A protein surface that mixes charged side chains with small nonpolar patches poses a delicate problem for a binder. Each polar group that it covers must be compensated for the water it gives up, and each nonpolar patch must be matched in shape. The surface in this case belonged to L-rhamnose 1-epimerase, and the binder was a three-helix miniprotein of 66 residues.

Target sequence: MAPTAAPRRRICFQQRIQPERIDEYRRRHAAVWPEMLEALEAAGWHNYSLFLGPDGLLIGYVETDSLDAAASRMAAHEVNARWQAEMADLFDGIDTPPDEAFVPLEEVFNLESQLAAARTDGARAGHTASSAGTALTTAGE

Starting binder sequence: QEIPDAIVNREMARIVRKLAKTDPEAARLYEALRESRDEGGDNSEPYKEAWEKLRQIAIRVLRRQQ

Backbone model:
């Protein structure tokens, strides 16, 4: 994996594809234009995945600073204008570019953050330098 | 007033879809764009020509809205 801008937040969003256009949506995303891929990376879209559910449900996951800021950075790229114009009629009921119509979803649970908190509490319960602490004698105190 | 290219680019997806529903010329250009992409990709000359014509329509619409 090539280094990218530091991820900031986990963002999840949804939208709806017209059910009769799902196969076209799938085909268009099987090999996204390379220029579009480069623009997404440059605009700070990390670990970006799109998932199709039943009846045209579209779920997106991305790591970036904010959905609005990341989408705004895409708006300056002409390749994004072409991509959004070609995708626009695949979505149901929107008057805006598709990447401006995503509906954010609330994160209610993240395993790694809760594990880290739990392990920090366990470490405070007495994990001082164990018997294997050859580096234990740090004077950092 | 001159409209910056970045603003036109941002608005293209919205304007093209709306115009294709109500303006027969835009509808023809939008179909030509899609057909050209399917035949030769988004770097083909017919694709670029159709896109530029749609872009000029969008600019005229944006100017009337200012």
């Amino acid at each position: 994996m090539a280094p990218t801008a530091a991820p900031r937040r986990r963002i999840c969003f949804q939208q709806r594809i017209q059910p009769e256009r799902i196969d076209e949506y799938r085909r268009r995303h099987a090999a996204v234009w390379p220029e579009m891929l480069e623009a997404l990376e440059a605009a700070g879209w990390h670990n970006y995945s799109l998932f199709l559910g039943p009846d045209g449900l579209l779920i997106g996951y991305v790591e970036t600073d904010s959905l609005d800021a990341a989408a705004s950075r895409m708006a300056a790229h002409e390749v994004n204008a072409r991509w959004q114009a070609e995708m626009a009629d695949l979505f149901d009921g929107i008057d805006t570019p598709p990447d401006e119509a995503f509906v954010p979803l609330e994160e209610v649970f993240n395993l790694e953050s809760q594990l880290a908190a739990a392990r920090t509490d366990g470490a405070r319960a007495g994990h001082t330098a164990s018997s294997a602490g050859t580096a234990l004698t740090t004077a950092g105190e | 007033q001159e409209i910056p290219d970045a603003i036109v680019n941002r608005e293209m997806a919205r304007i093209v879809r709306k115009l294709a529903k109500t303006d027969p010329e835009a509808a023809r250009l939008y179909e030509a764009l899609r057909e050209s992409r399917d035949e030769g990709g988004d770097n083909s000359e017919p694709y670029k020509e159709a896109w530029e014509k749609l872009r000029q329509i969008a600019i005229r619409v944006l100017r009337r809205q200012q």

Every structure, and every gain, loss or tie in binding, was estimated by computation rather than measured. Each round made one edit to the baseline, the best binder so far. The first baseline was the starting design, which could not be placed on the target with confidence.

Once Leu33Tyr was made in its second helix, the binder was predicted to grip the target more loosely than the baseline did. Neither the leucine nor the larger, more polar tyrosine gave a reliable binding arrangement, so there were no contacts to explain the difference. Leucine stayed.

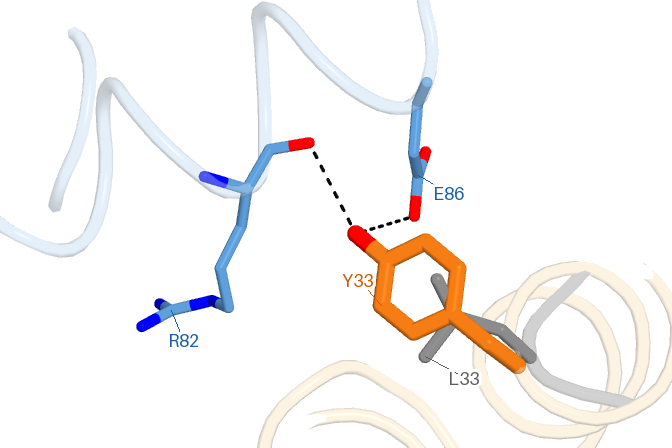
Leu33Tyr is shown with target Arg82 and Glu86, with the old side chain in gray, the new one in orange and the target's residues in blue. Dashes in these pictures mark polar contacts in a single prediction; only those that persist from model to model count as bonds in the text.

The next edit was Asp42Pro, and predicted affinity improved. The binder now had a defined position, with Pro42, in the loop between its second and third helices, resting against the target's Trp33. Proline restricts the backbone and offers a compact ring that suits an aromatic face, and either property may have helped. This variant became the baseline.

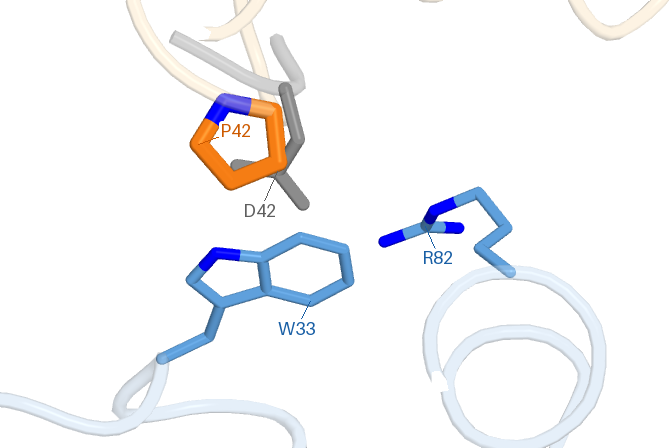
Asp42Pro is shown with target Trp33 and Arg82.

Following Trp51Gln, the modelled complex was far less stable. In the binder's third helix, Trp51 had formed a hydrogen bond to target Glu78 and lain against that residue, Ala81, Arg82 and Ala85. With glutamine, the binder's position became uncertain. Glutamine can donate a hydrogen bond but has no broad ring, which suggested that the packing surface mattered. Tryptophan was retained.

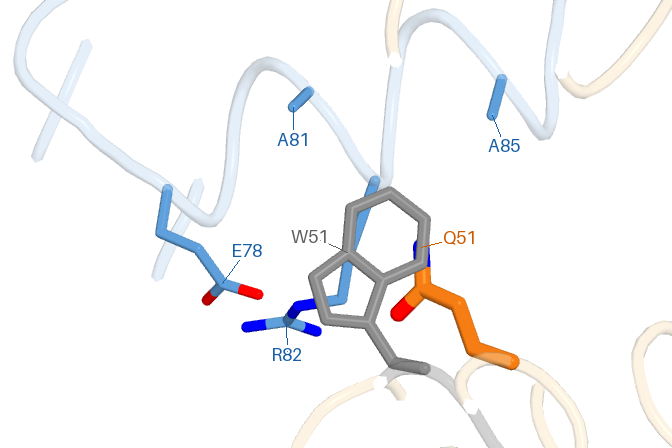
Trp51Gln appears with target Glu78, Ala81, Arg82 and Ala85.

With Tyr47Phe in place, the binder was expected to hold the target far more loosely, and the edit was dropped. Tyr47, also in the third helix, had leaned on target Arg82 and hydrogen-bonded to target Glu86. Phenylalanine lacks only the hydroxyl, yet no dependable arrangement remained, pointing to that hydrogen bond as an important anchor.

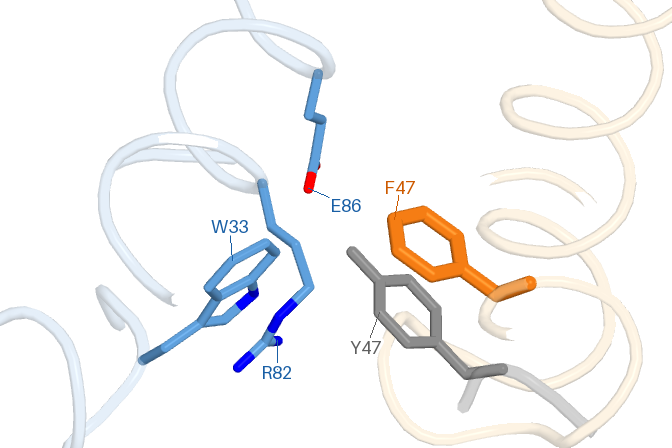
Tyr47Phe is drawn with target Trp33, Arg82 and Glu86.

Asn43Trp came next, and computed affinity worsened. The binder's loop asparagine had only grazed target Glu35 and Arg82, whereas tryptophan settled against Glu35 and Val79. Binder Arg10 also gained a salt bridge to target Glu100, and the backbone of binder Pro42 a hydrogen bond to target Arg82. These added contacts did not explain the loss, and the baseline stood.

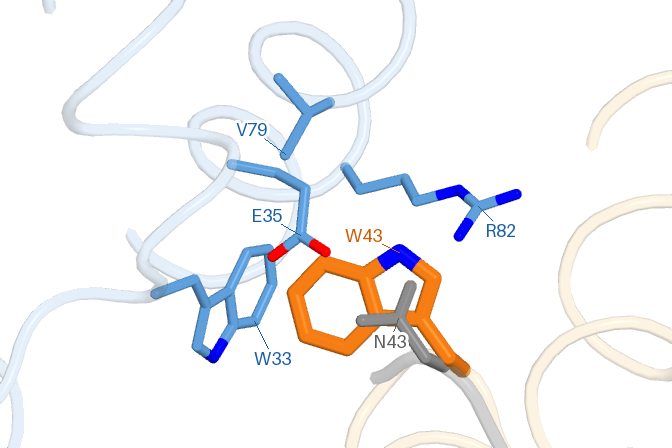
Asn43Trp is shown with target Trp33, Glu35, Val79 and Arg82.

After Arg37Lys, the complex was predicted to be less stable. From the binder's second helix, Arg37 had packed against target Trp33 and Glu86 and formed a salt bridge with the latter, despite the nearby positive charge of target Arg28. Lysine kept the charge but left the binder without a settled position. Arginine, whose flat guanidinium group probably served both packing and pairing better, was kept.

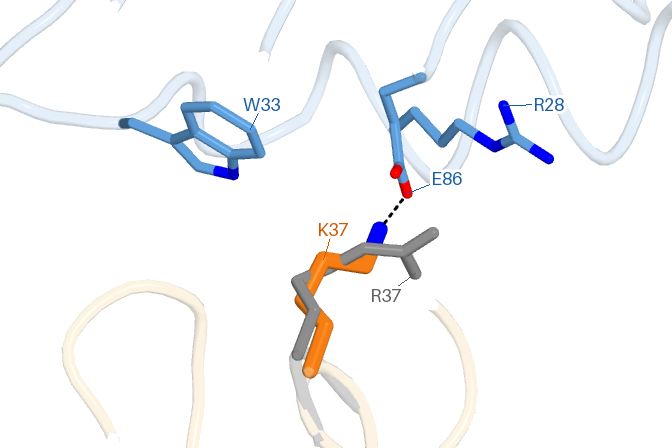
Arg37Lys appears with target Arg28, Trp33 and Glu86.

Once Ala13Trp was made, the binder's predicted grip was far looser than the baseline's. The methyl group of Ala13, in the first helix, had fitted against target Gln84 and Pro97, and the tryptophan variant could not be reliably placed. There was probably too little room between the proteins for an indole ring, and alanine remained.

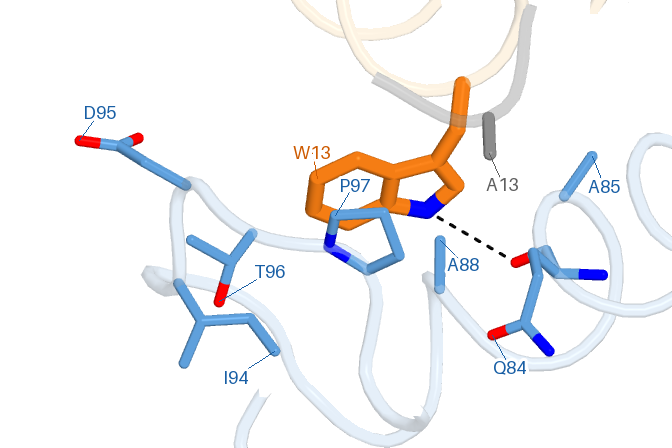
Ala13Trp is drawn with target residues including Gln84, Ala85, Ala88 and Pro97.

The following round tried Pro42Leu, and predicted affinity fell. Leucine still met target Trp33. Elsewhere, binder Met12 reached target Ala81 and binder Tyr30 hydrogen-bonded to the backbone of target Asp89, while binder Ala13 lost target Pro97. Nonpolar contact with the tryptophan thus seemed insufficient without proline's shape or stiffness, and the baseline was unchanged.

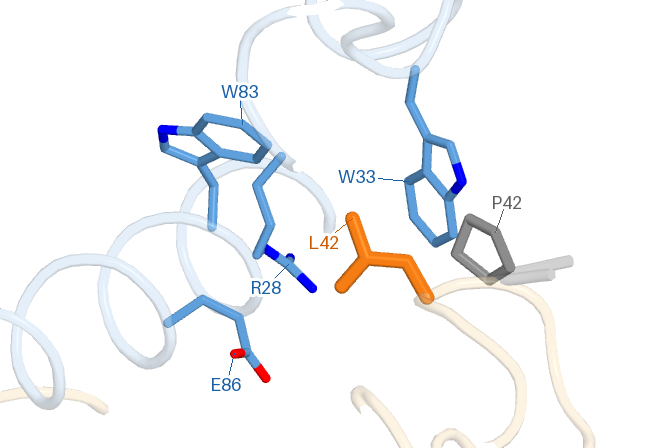
Pro42Leu is shown with target Arg28, Trp33, Trp83 and Glu86.

Following Pro42Ala, the modelled complex was less stable. Where proline had rested on target Trp33, alanine gave no well-defined interface. A smaller side chain had now fared poorly as well as a larger one, strengthening the inference that the ring itself was useful. Proline stayed.

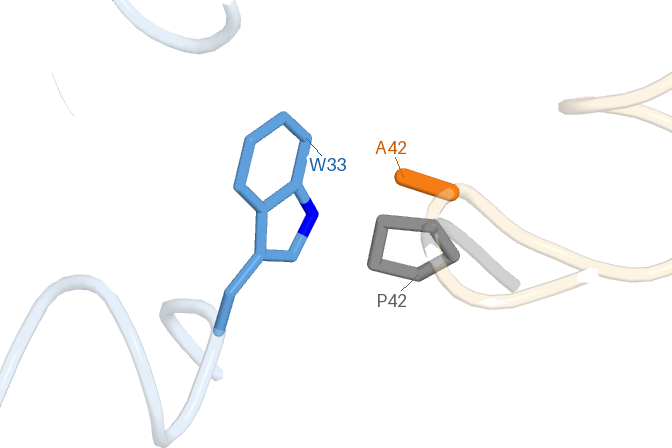
Pro42Ala appears with target Trp33.

With Arg34Tyr, the binder was predicted to hold on more loosely. Arg34, in the second helix, had formed salt bridges with target Glu24 and Asp89 and a hydrogen bond to the backbone of Glu86, although it lay near the target's Arg21 and Arg28. Neutral tyrosine could not replace those ion pairs, which may be why the binder's placement became unreliable. The edit was discarded.

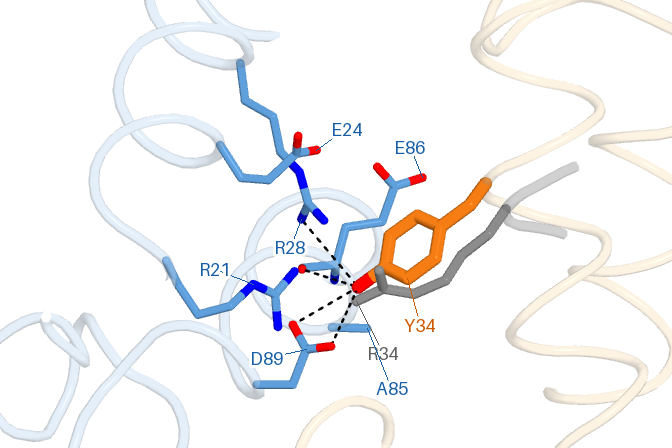
Arg34Tyr is drawn with target residues including Arg21, Glu24, Arg28, Glu86 and Asp89.

Arg34Leu was tried next, and computed affinity worsened. Leucine touched target Glu86 but made none of arginine's polar bonds. Binder Met12 gained contact with target Ala81, binder Arg14 lost target Pro97, and binder Arg37 came near the like charge of target Arg27. Both replacements suggested that the attractions of Arg34 outweighed its repulsions, and it was retained.

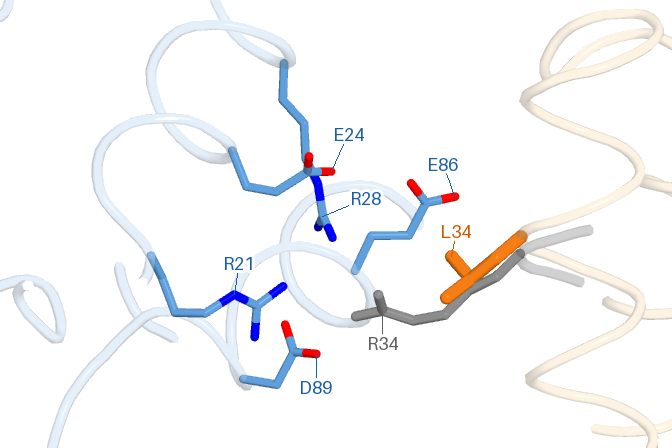
Arg34Leu is shown with target Arg21, Glu24, Arg28, Glu86 and Asp89.

After Trp51Arg, the predicted complex was far less stable, and the edit was not kept. Tryptophan's contacts with target Glu78, Ala81, Arg82 and Ala85 gave way to an uncertain arrangement. Arginine could in principle pair with the glutamate, but a flexible cation was presumably a poor cover for two alanines and another arginine.

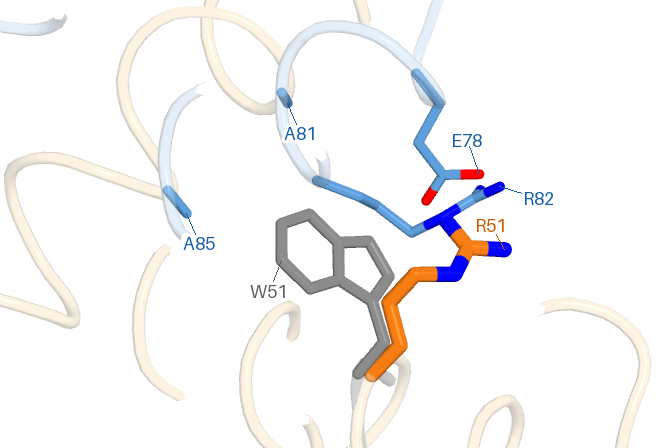
Trp51Arg, laid onto the earlier design's pose, appears with target Glu78, Ala81, Arg82 and Ala85.

Once Arg17His was made, the binder was predicted to grip far more tightly, and this variant became the baseline. In the first helix, arginine had contacted target Ala88 and Asp95, with a salt bridge to Asp95 and hydrogen bonds to the backbones of Asp95 and Thr96. Histidine simply lay against target Ala88 and Asp89.

Around it, binder Arg10 paired with target Glu100, binder Lys18 met target Asp95, and the backbone of binder Pro42 hydrogen-bonded to target Arg82. Binder Arg34 was no longer close to target Arg28, while binder Ala13 lost target Gln84. The shorter side chain may have let the whole interface settle more comfortably, although the contacts alone did not account for so large a gain.

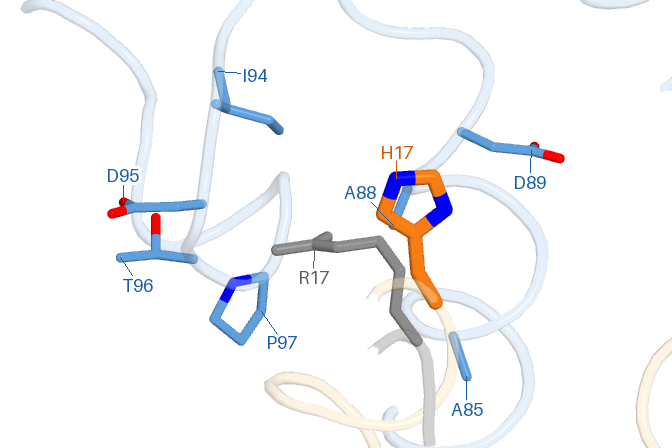
Arg17His is drawn with target residues including Ala88, Asp89, Asp95 and Thr96.

The next round brought Trp51Tyr, and predicted affinity dropped steeply. Tyrosine kept contact with target Arg82 but lost Ala81, Ala85 and the hydrogen bond to Glu78. Binder Ala13 regained target Gln84, and binder Lys18 left target Asp95. Even another aromatic residue apparently could not match the indole's combination of breadth and a well-placed donor, so tryptophan remained.

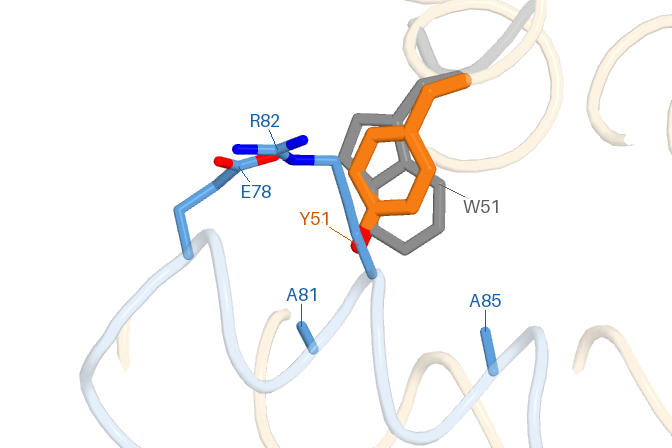
Trp51Tyr is shown with target Glu78, Ala81, Arg82 and Ala85.

Following Arg14Lys, the modelled complex was about as stable as before. Either side chain reached from the first helix to target Pro97, suggesting that a long basic residue sufficed. Binder Asn9 shifted from target Ala81 to His77, binder Arg10 met target Ala75, and binder Lys18 lost target Asp95. With no clear advantage, the edit was not carried forward.

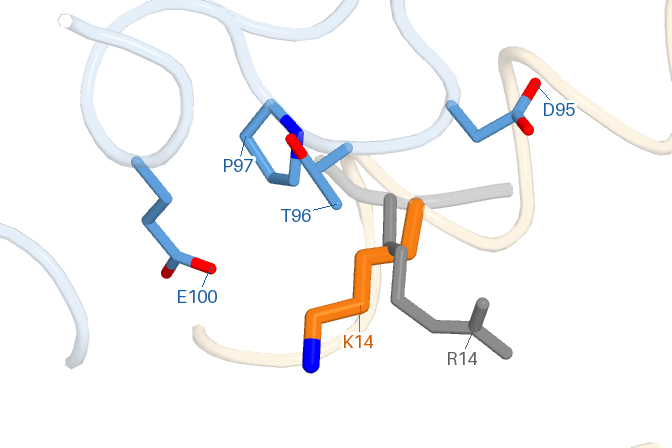
Arg14Lys appears with target Asp95, Thr96, Pro97 and Glu100.

With Ala20Arg in its first helix, the binder was expected to grip more tightly. Alanine had made no consistent contact, whereas arginine reached target Asp89 and formed a salt bridge, a likely source of the gain. Binder Asn9 moved from target Ala81 to Ala76 and His77, and binder Arg10 exchanged its bridge to target Glu100 for a hydrogen bond between its backbone and that of target Ala75. Binder Lys18 lost target Asp95. The edit joined the baseline.

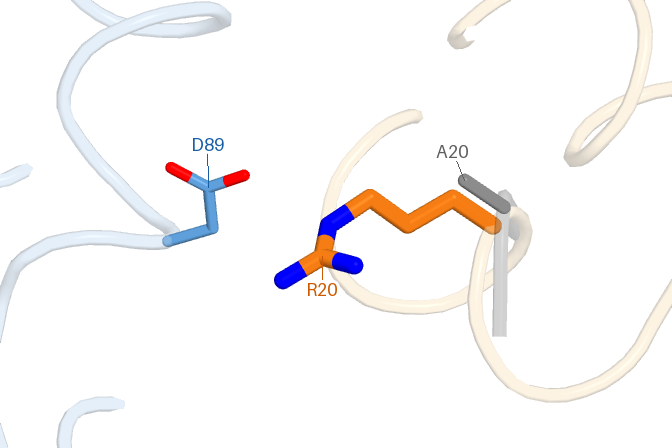
Ala20Arg is drawn with target Asp89.

Arg10Glu followed, and computed affinity worsened. This first-helix position kept both its packing and its backbone hydrogen bond with target Ala75. Farther away, binder Arg20 lost its salt bridge to target Asp89, and binder Arg37 shifted its packing from target Arg28 to Glu86. A negative charge in the vicinity of target Glu100 may have disturbed the seating of the helix. Arginine stayed.

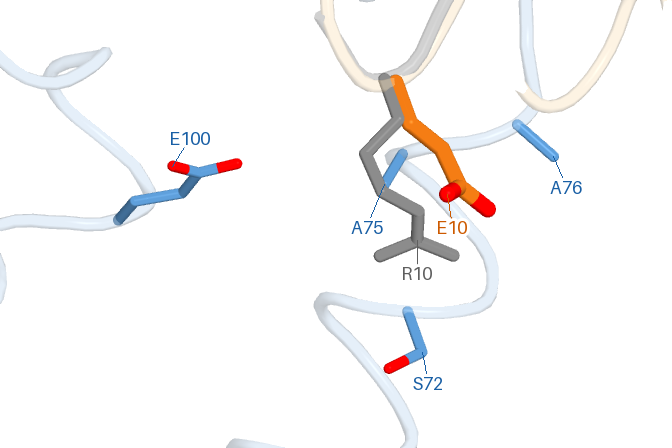
Arg10Glu is shown with target Ser72, Ala75, Ala76 and Glu100.

After Pro42Trp, the complex was predicted to be far less stable. Tryptophan touched target Glu35 and Arg82 as well as Trp33, and binder Tyr30 gained a hydrogen bond to the backbone of target Ala85. The wider contact did not explain the result, which again fitted a role for proline in shaping the loop. The edit was rejected.

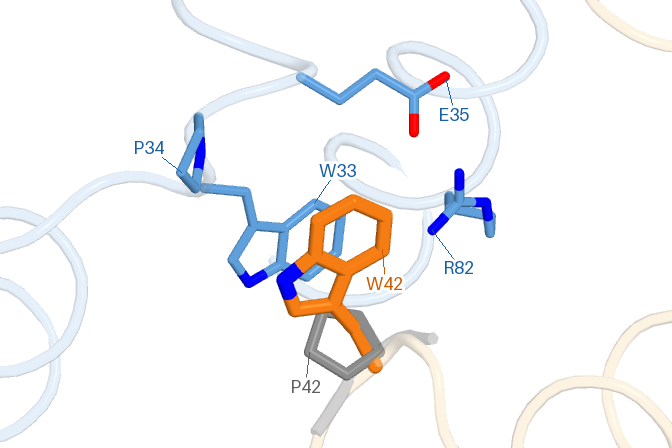
Pro42Trp appears with target Trp33, Pro34, Glu35 and Arg82.

Once Arg10Asp was made, the binder's modelled grip was far looser, and the baseline stood. Aspartate only brushed target Ala75, without the backbone hydrogen bond. Binder Asn9 moved to target Ala81, losing its packing against Ala76 and His77 and its hydrogen bond to the Ala76 backbone. New salt bridges from binder Arg20 and Lys21 to target Asp92 did not compensate. Aspartate reverses the charge as glutamate does, but is shorter and less suited to a helix, which may explain the heavier penalty.

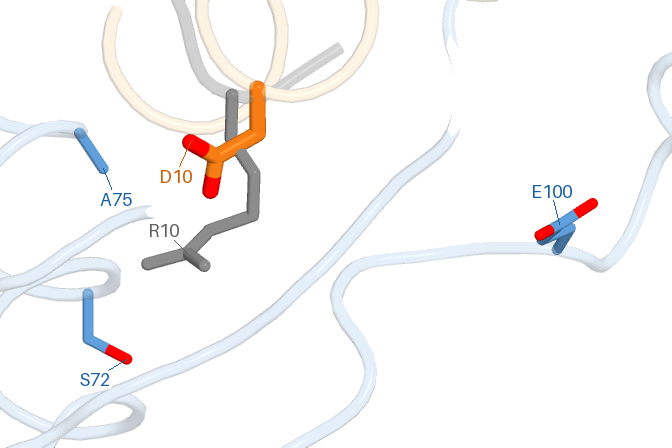
Arg10Asp is drawn with target Ser72, Ala75 and Glu100.

The best design overall carried Arg17His+Ala20Arg+Asp42Pro. It had a confidently modelled interface and was predicted to bind far better than the start.

Final binder sequence: QEIPDAIVNREMARIVHKLRKTDPEAARLYEALRESRDEGGPNSEPYKEAWEKLRQIAIRVLRRQQ

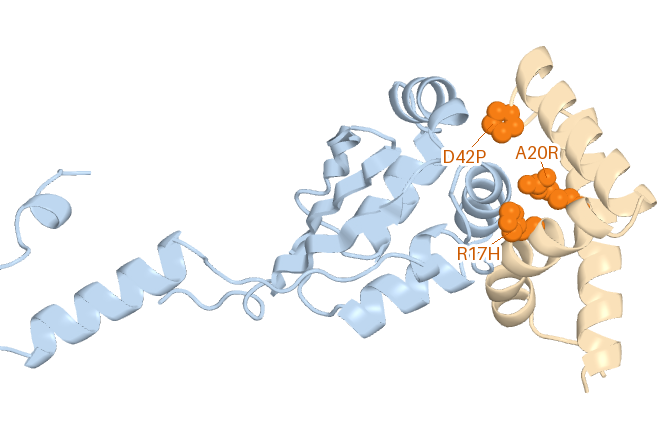
The whole final complex is shown with the target in pale blue, the binder in pale orange and the side chains that differ from the start as orange spheres.

For this target, the predictions favored a binder that covered the helix running from Glu78 to Asp89 while satisfying its acidic groups. On the binder's third helix, that meant aromatic hydrogen-bond donors: Trp51 for target Glu78 and the surface of Ala81, Arg82 and Ala85, and Tyr47 for target Glu86. Binder arginines at 20, 34 and 37 supplied partners for target Asp89, Glu24 and Glu86, respectively. Compact residues were preferred elsewhere, with binder Ala13 against target Pro97, binder His17 against target Ala88 and binder Pro42 against target Trp33. Binder position 14 accepted either arginine or lysine.

The predictions disfavored acids at binder position 10, bulk at 13 or 43, neutral residues at 34, lysine at 37, removal of the hydroxyl at 47, and every replacement tried for Pro42 or Trp51. They favored side chains matched to their site in shape and charge over those that merely touched more of the target.